The target was a type VII secretion protein from Streptococcus, or possibly one domain of it: MKIITVGIKWREQIYDLKLPTQVSFKRVKELICESFSMMNQELPSHFDLQVTNKSIVFYDDDQIADFPLGNGDQLEIVGRKK

The starting design was an antibody Fv, with its heavy (H:) and light (L:) chains each numbered sequentially: VH: QVQLVQSGAEVKKPGSSVKVSCKASGGIFDIPGISWVRQAPGQGLEWMGWINTILDKTNYAQKFQGRVIITADESSNTAYMELNSLKSEDTAVYYCAKNELLKDKDSGKRIVTGLAIWGQGTMVTVSS VL: DIVLTQTPLSLPVSLGDQASISCRSSQSLLHSGGNNYLHWYLQKPGQSPKLLIYKASYRLSGVPDRFSGSGSGTDFTLKISRVEAEDLGVYFCSQDYGGQFLTFGAGTKLELK

Every structure and outcome here was predicted by computation, and none has been tested at the bench.

We begin with L:G98D, which the calculation strongly disfavored relative to the starting design, our initial reference. This glycine sat in CDR-L3 and only grazed N40, a loop residue of the target (target residues carry no prefix). The aspartate came no closer to making a useful contact. Nearby, the backbone of L:Y97 gained a hydrogen bond to N40, while L:H31 lost its packing against E42 and H:L101 its packing against C33. The edit may have placed a charge where it had no partner, or removed backbone freedom that the loop needed. The glycine stayed.

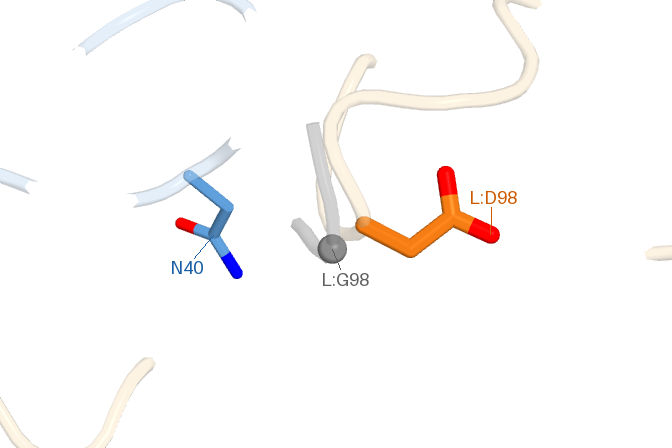
L:G98D beside target N40, with the old side chain in gray, the new one in orange and target residues in blue. Here and below, any dashes link polar atoms that lie close in one sampled model; the text goes by what most predictions agree on, which may be fewer bonds.

Trial 2 combined H:L55A + H:V112P, and this pair was heavily disfavored. In the reference, H:L55 of CDR-H2 lay against L17 on a target strand and against S35 and M39 on a helix, while H:V112 of CDR-H3 rested on S37. With the edits, the model could not place the antibody reliably, so there were no new contacts to read. Alanine gives up most of leucine's nonpolar surface, and proline constrains the backbone. Either could have been responsible.

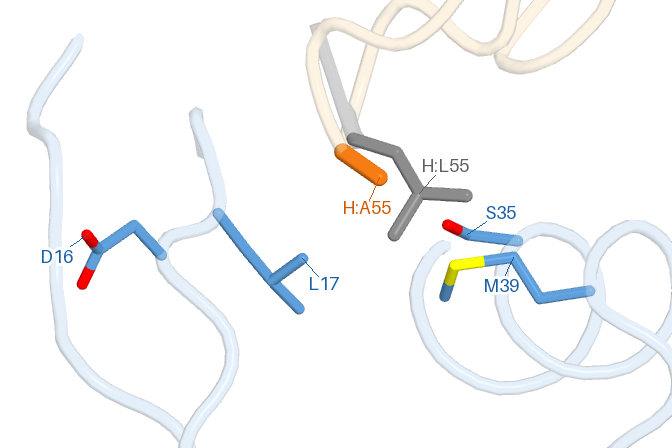
H:L55A with target D16, L17, S35 and M39.

Next came H:L55R + L:G99L, which the calculation also disfavored by a wide margin. Arginine brought a long, charged side chain to the largely nonpolar patch around L17 and M39. Leucine added bulk in CDR-L3, where the glycine had just brushed S37, M38 and N40. Again no dependable complex emerged, and the effects of the two edits could not be separated.

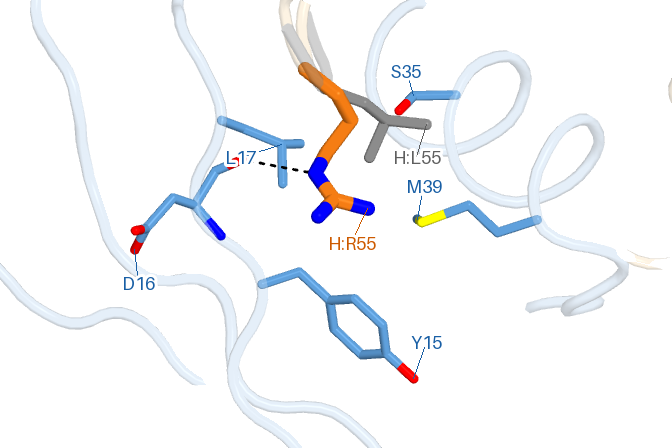
H:L55R with target Y15, D16, L17, S35 and M39.

Trial 4, H:L55H + L:G98D, was strongly disfavored. The position of the antibody was too uncertain to say what became of the leucine's contacts with L17, S35 and M39. A flat, polar histidine seems an unlikely substitute there. Remember, though, that L:G98D had already been very costly alone, so this trial said little about histidine itself.

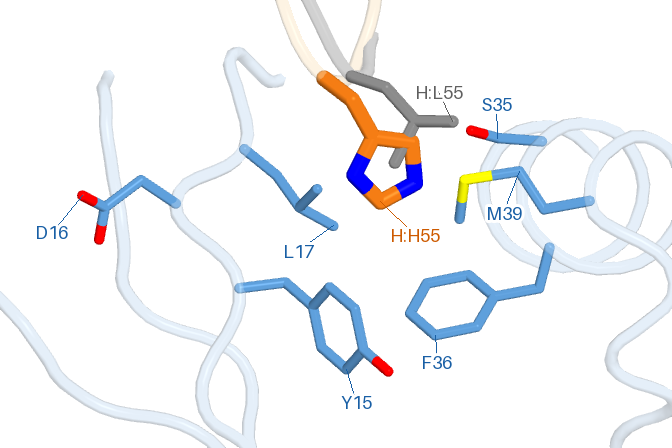
H:L55H with target Y15, D16, L17, S35, F36 and M39.

One residue earlier in the same loop, H:I54Y was sharply disfavored by the calculation. The isoleucine had been doing two jobs. Its side chain nestled among L17, L31 and S35, where the target's strand met its helix, and its backbone hydrogen-bonded to the backbone of K18. With tyrosine, the model found no convincing arrangement of the complex. Since this edit came alone, a reasonable inference is that the site suited a compact aliphatic group and could not take a long aromatic one.

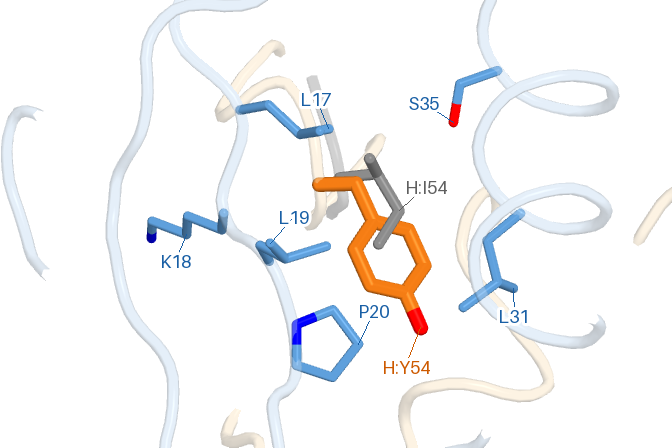
H:I54Y with target L17, K18, L19, P20, L31 and S35.

In trial 6, H:F29I + L:H31Y left the calculation essentially indifferent. The phenylalanine in CDR-H1 had covered I3 and P20, whereas the smaller isoleucine made no lasting contact. In CDR-L1, tyrosine kept the histidine's hydrogen bond to the N40 backbone and leaned against N40, but gave up the other hydrogen bond to that residue and the packing against E42. CDR-H3 also rearranged its contacts around E34, gaining hydrogen bonds there. Gains and losses may have cancelled, and the reference was unchanged.

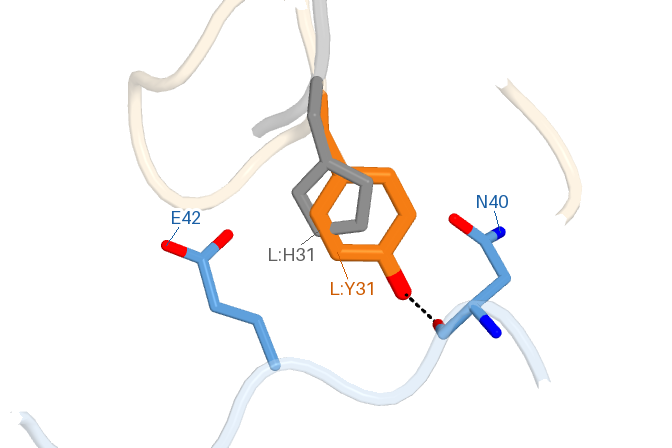
L:H31Y with target N40 and E42.

Trial 7 made H:V112A on its own, and it was plainly disfavored. Valine had rested against S37 on the helix, and alanine no longer held any steady contact with the target. Close by, H:R110 lost its hydrogen bond to the backbone of S45, although it also moved away from the like charge of K29. The branched side chain probably supplied both the reach to meet the helix and some support for this stretch of CDR-H3.

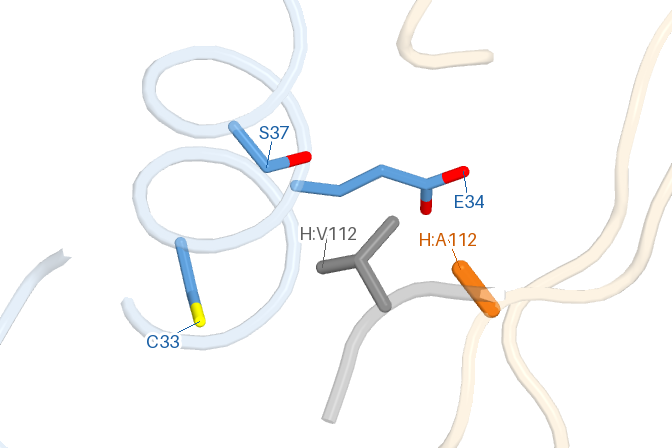
H:V112A with target C33, E34 and S37.

Trial 8 was H:I28V + H:G108L, which the calculation clearly favored. Neither edited residue made much contact. In CDR-H1, the isoleucine had skimmed I3 and the valine skimmed R27. In CDR-H3, the glycine had been just within reach of H46, and the leucine lightly met both S45 and H46.

The more telling change was next door, where H:F29 gained packing against M1 and L31 and a hydrogen bond from its backbone to R27. Meanwhile, H:K98 lost its salt bridge with E34, H:K57 left M39, and H:R110 lost its bond to S45. Better seating of CDR-H1 may have outweighed those losses, but neither edit was tried alone, so neither can take the credit. Both were carried forward in the new reference.

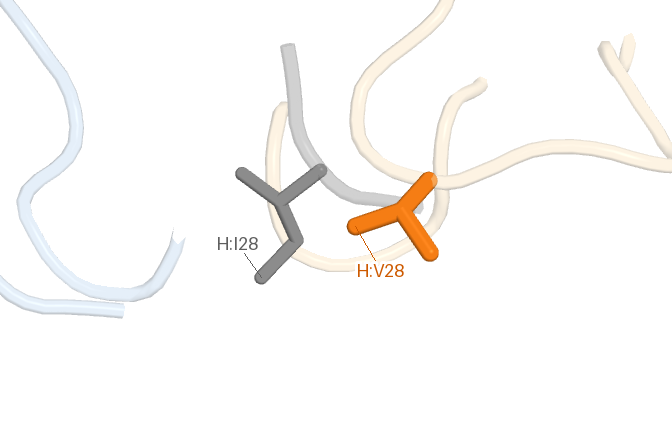
H:I28V, with the old binder overlaid on the new pose and no target residue near enough to be drawn.

Against that reference, H:K98N + L:N35Y was strongly disfavored. The lysine in CDR-H3 was by now only marginally in touch with E34, and the asparagine was equally marginal at M38. In CDR-L1, L:N35 had hydrogen-bonded to E42, while the tyrosine found no consistent partner. The whole antibody shifted on the target. H:F29 picked up I3 but lost its backbone bond to R27, and H:P32 slid from L31 to M38. Losing the small donor beside E42 may have contributed, though the lysine edit could also have moved the pose.

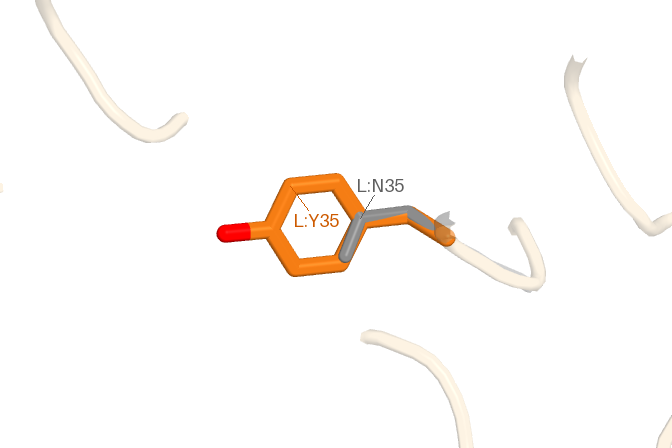
L:N35Y, with the old binder superposed on the new pose and no target residue close enough to show.

The calculation was just as firmly against trial 10, H:N52H + H:K98N, disfavoring it heavily. H:N52 in CDR-H2 had hydrogen-bonded to S35 while lying against M38. Histidine touched both residues but did not make the bond, and the asparagine at H:98 had no stable contact. The pose shifted again, and H:F29 left M1, R27 and L31 for I3. The ring may have fitted poorly against the helix, but notice that both of these shifted designs contained H:K98N.

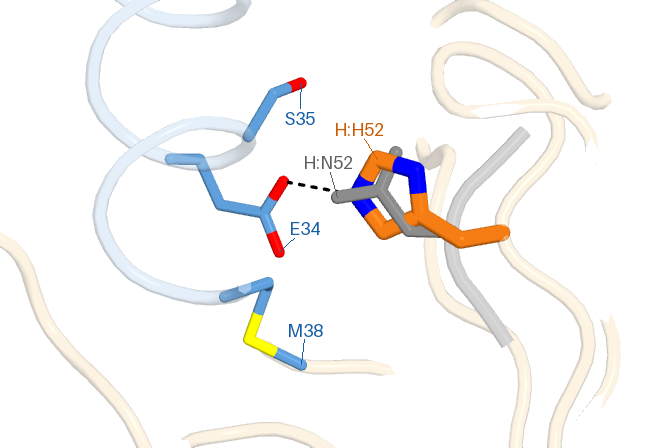
H:N52H with target E34, S35 and M38.

Trial 11, H:N99P, was disfavored by a large margin. This CDR-H3 asparagine had only a glancing contact with S37, and the proline had none that persisted, so the direct contacts explained little. Farther away, H:F29 again lost M1, R27 and L31, although H:D30 gained a backbone bond to R27 and H:L55 reached L17. Proline removes a backbone NH and restricts the loop's shape, which may have altered how the rest of the heavy chain met the target.

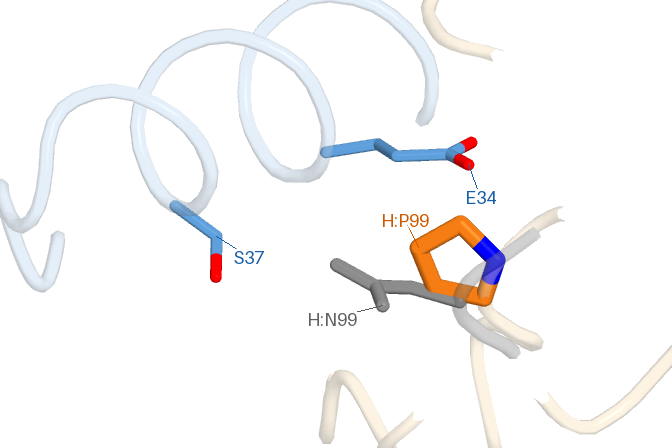
H:N99P with target E34 and S37.

Then came H:L55V, and the calculation strongly disfavored it. In this reference the leucine lay against S35 and M39. Valine kept M39 and touched L17, but let go of S35. Its neighbor H:D56 lost the salt bridge with K18, which paired with the framework residue H:E74 instead, and the light chain lost hydrogen bonds to N40. This trial isolated the position, and it suggested that being hydrophobic was not enough. Leucine's length and shape seemed to matter as well.

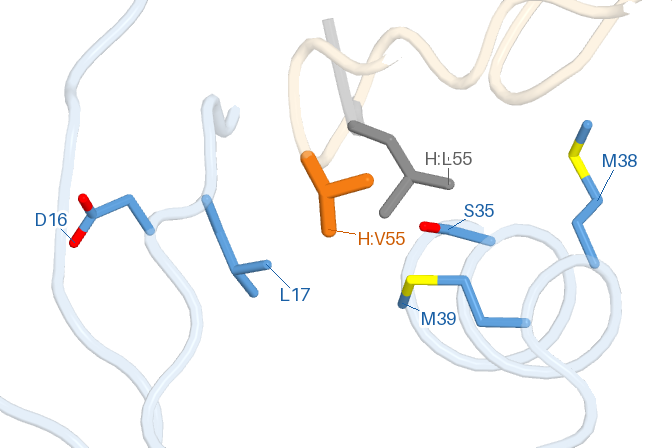
H:L55V with target D16, L17, S35, M38 and M39.

Trial 13 paired H:L55G + H:L108S and was also heavily disfavored. Glycine removed the side chain that had met S35 and M39, and serine replaced the leucine near S45 and H46. The model could not settle on a binding mode. A cost at H:55 would fit the valine result, but the serine's share remained unknown.

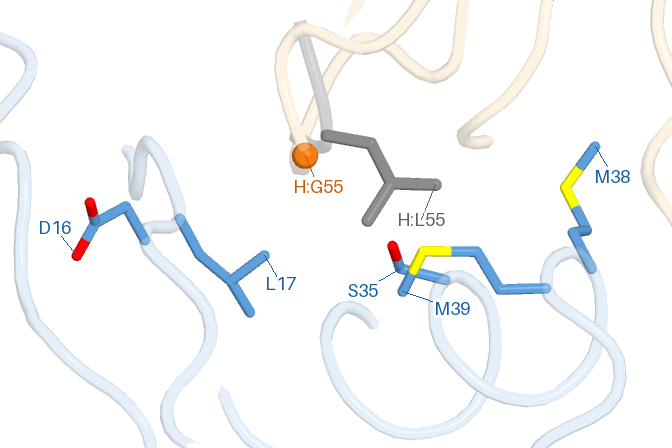
H:L55G with target D16, L17, S35, M38 and M39.

Back on the light chain, L:N35H was disfavored, clearly though less severely. Histidine preserved the asparagine's hydrogen bond to E42. Elsewhere, H:K103 lost a salt bridge with E30, the H:S107 backbone lost its bond to H46, and L:G98 lost a backbone bond to N40. In exchange, H:R110 and L:H31 gained bonds to the target backbone. The local contact did not explain the result, though the larger ring may have nudged the surrounding loops.

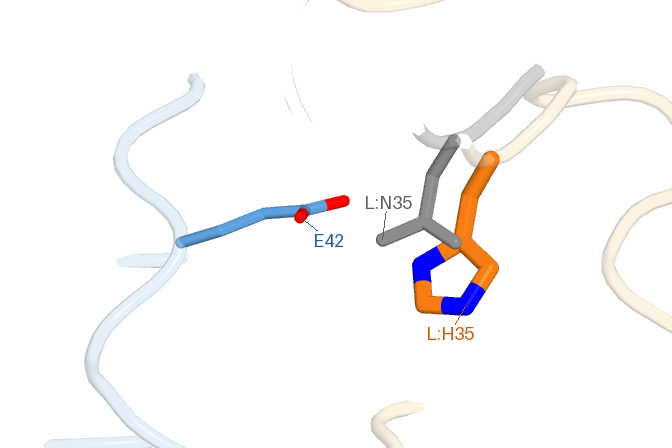
L:N35H with target E42.

In trial 15, the calculation plainly disfavored H:D30Y + H:D56E. The aspartate in CDR-H1 had formed a salt bridge with R27. Tyrosine gave that up, spread across M1, I3, P20 and L31, and bonded to R27 through its backbone. That sounds like a rich set of contacts, but H:F29 simultaneously lost P20, L31 and its own bond to R27. In CDR-H2, glutamate retained both the packing and the salt bridge with K18. The tyrosine appeared to displace its neighbor while sacrificing a charge pair, although a cost from the glutamate could not be excluded.

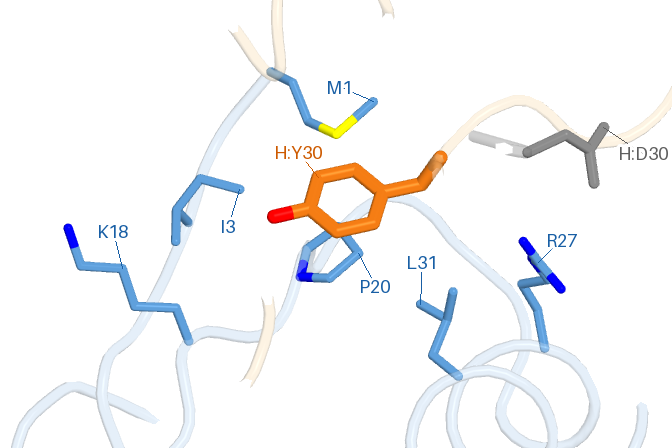
H:D30Y with target M1, I3, K18, P20, R27 and L31.

Trial 16 made H:P32A, and this was clearly favored by the calculation. The proline in CDR-H1 had pressed against L31, which alanine touched only lightly. On the light chain, L:H31 gained a hydrogen bond to the N40 backbone, while L:G98 and L:Q100 lost theirs to the backbones of N40 and M38. These contacts did not account for the gain. Perhaps removing the proline ring let CDR-H1 sit against the helix with less strain. The edit was kept.

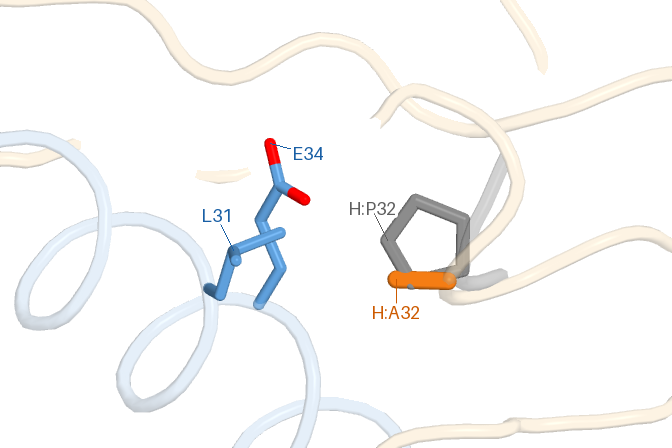
H:P32A with target L31 and E34.

That design, carrying H:I28V + H:G108L + H:P32A, was the best overall. The calculation strongly favored it over the start and modelled its interface with confidence: VH: QVQLVQSGAEVKKPGSSVKVSCKASGGVFDIAGISWVRQAPGQGLEWMGWINTILDKTNYAQKFQGRVIITADESSNTAYMELNSLKSEDTAVYYCAKNELLKDKDSLKRIVTGLAIWGQGTMVTVSS VL: DIVLTQTPLSLPVSLGDQASISCRSSQSLLHSGGNNYLHWYLQKPGQSPKLLIYKASYRLSGVPDRFSGSGSGTDFTLKISRVEAEDLGVYFCSQDYGGQFLTFGAGTKLELK

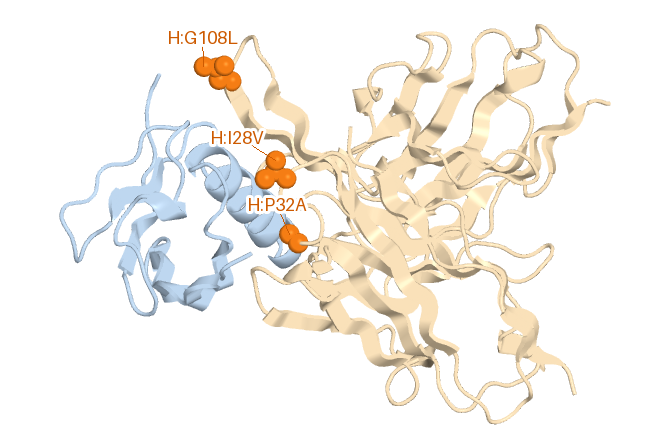
The whole final complex, with the target in pale blue, the binder in pale orange and the side chains that differ from the start as orange spheres.

So what did this target want from a binder? Above all, the predictions favored a close fit of CDR-H2 where the L17 strand met the helix. That meant a compact aliphatic H:I54 against L17, L31 and S35, with its backbone bonded to K18, and a leucine at H:55 against S35 and M39. Around them, H:N52 offered a small polar group to S35, H:W50 covered M38, and an acid at H:56 paired with K18.

In CDR-H1, the favored arrangement put the H:F29 ring on M1, P20 and L31, although isoleucine had been tolerated there in an earlier paired edit. R27 was held by the backbones of H:V28 and H:F29 and by the acid of H:D30, and alanine was preferred to proline at H:32. CDR-H3 laid the aliphatic side chains of H:L101 and H:V112 along the helix from E30 to S37 and bonded to the loop at S45 and H46. The light chain supplied hydrogen-bonding groups, with L:H31 facing N40 and L:N35 and L:Y37 facing E42.

The predictions argued against tyrosine at H:54, shortening H:L55 or H:V112, proline at H:99, aspartate at L:98 and a ring at L:35. They also suggested judging an edit by what happened to its neighbors, since the favored changes came at residues that made little direct contact when they were introduced.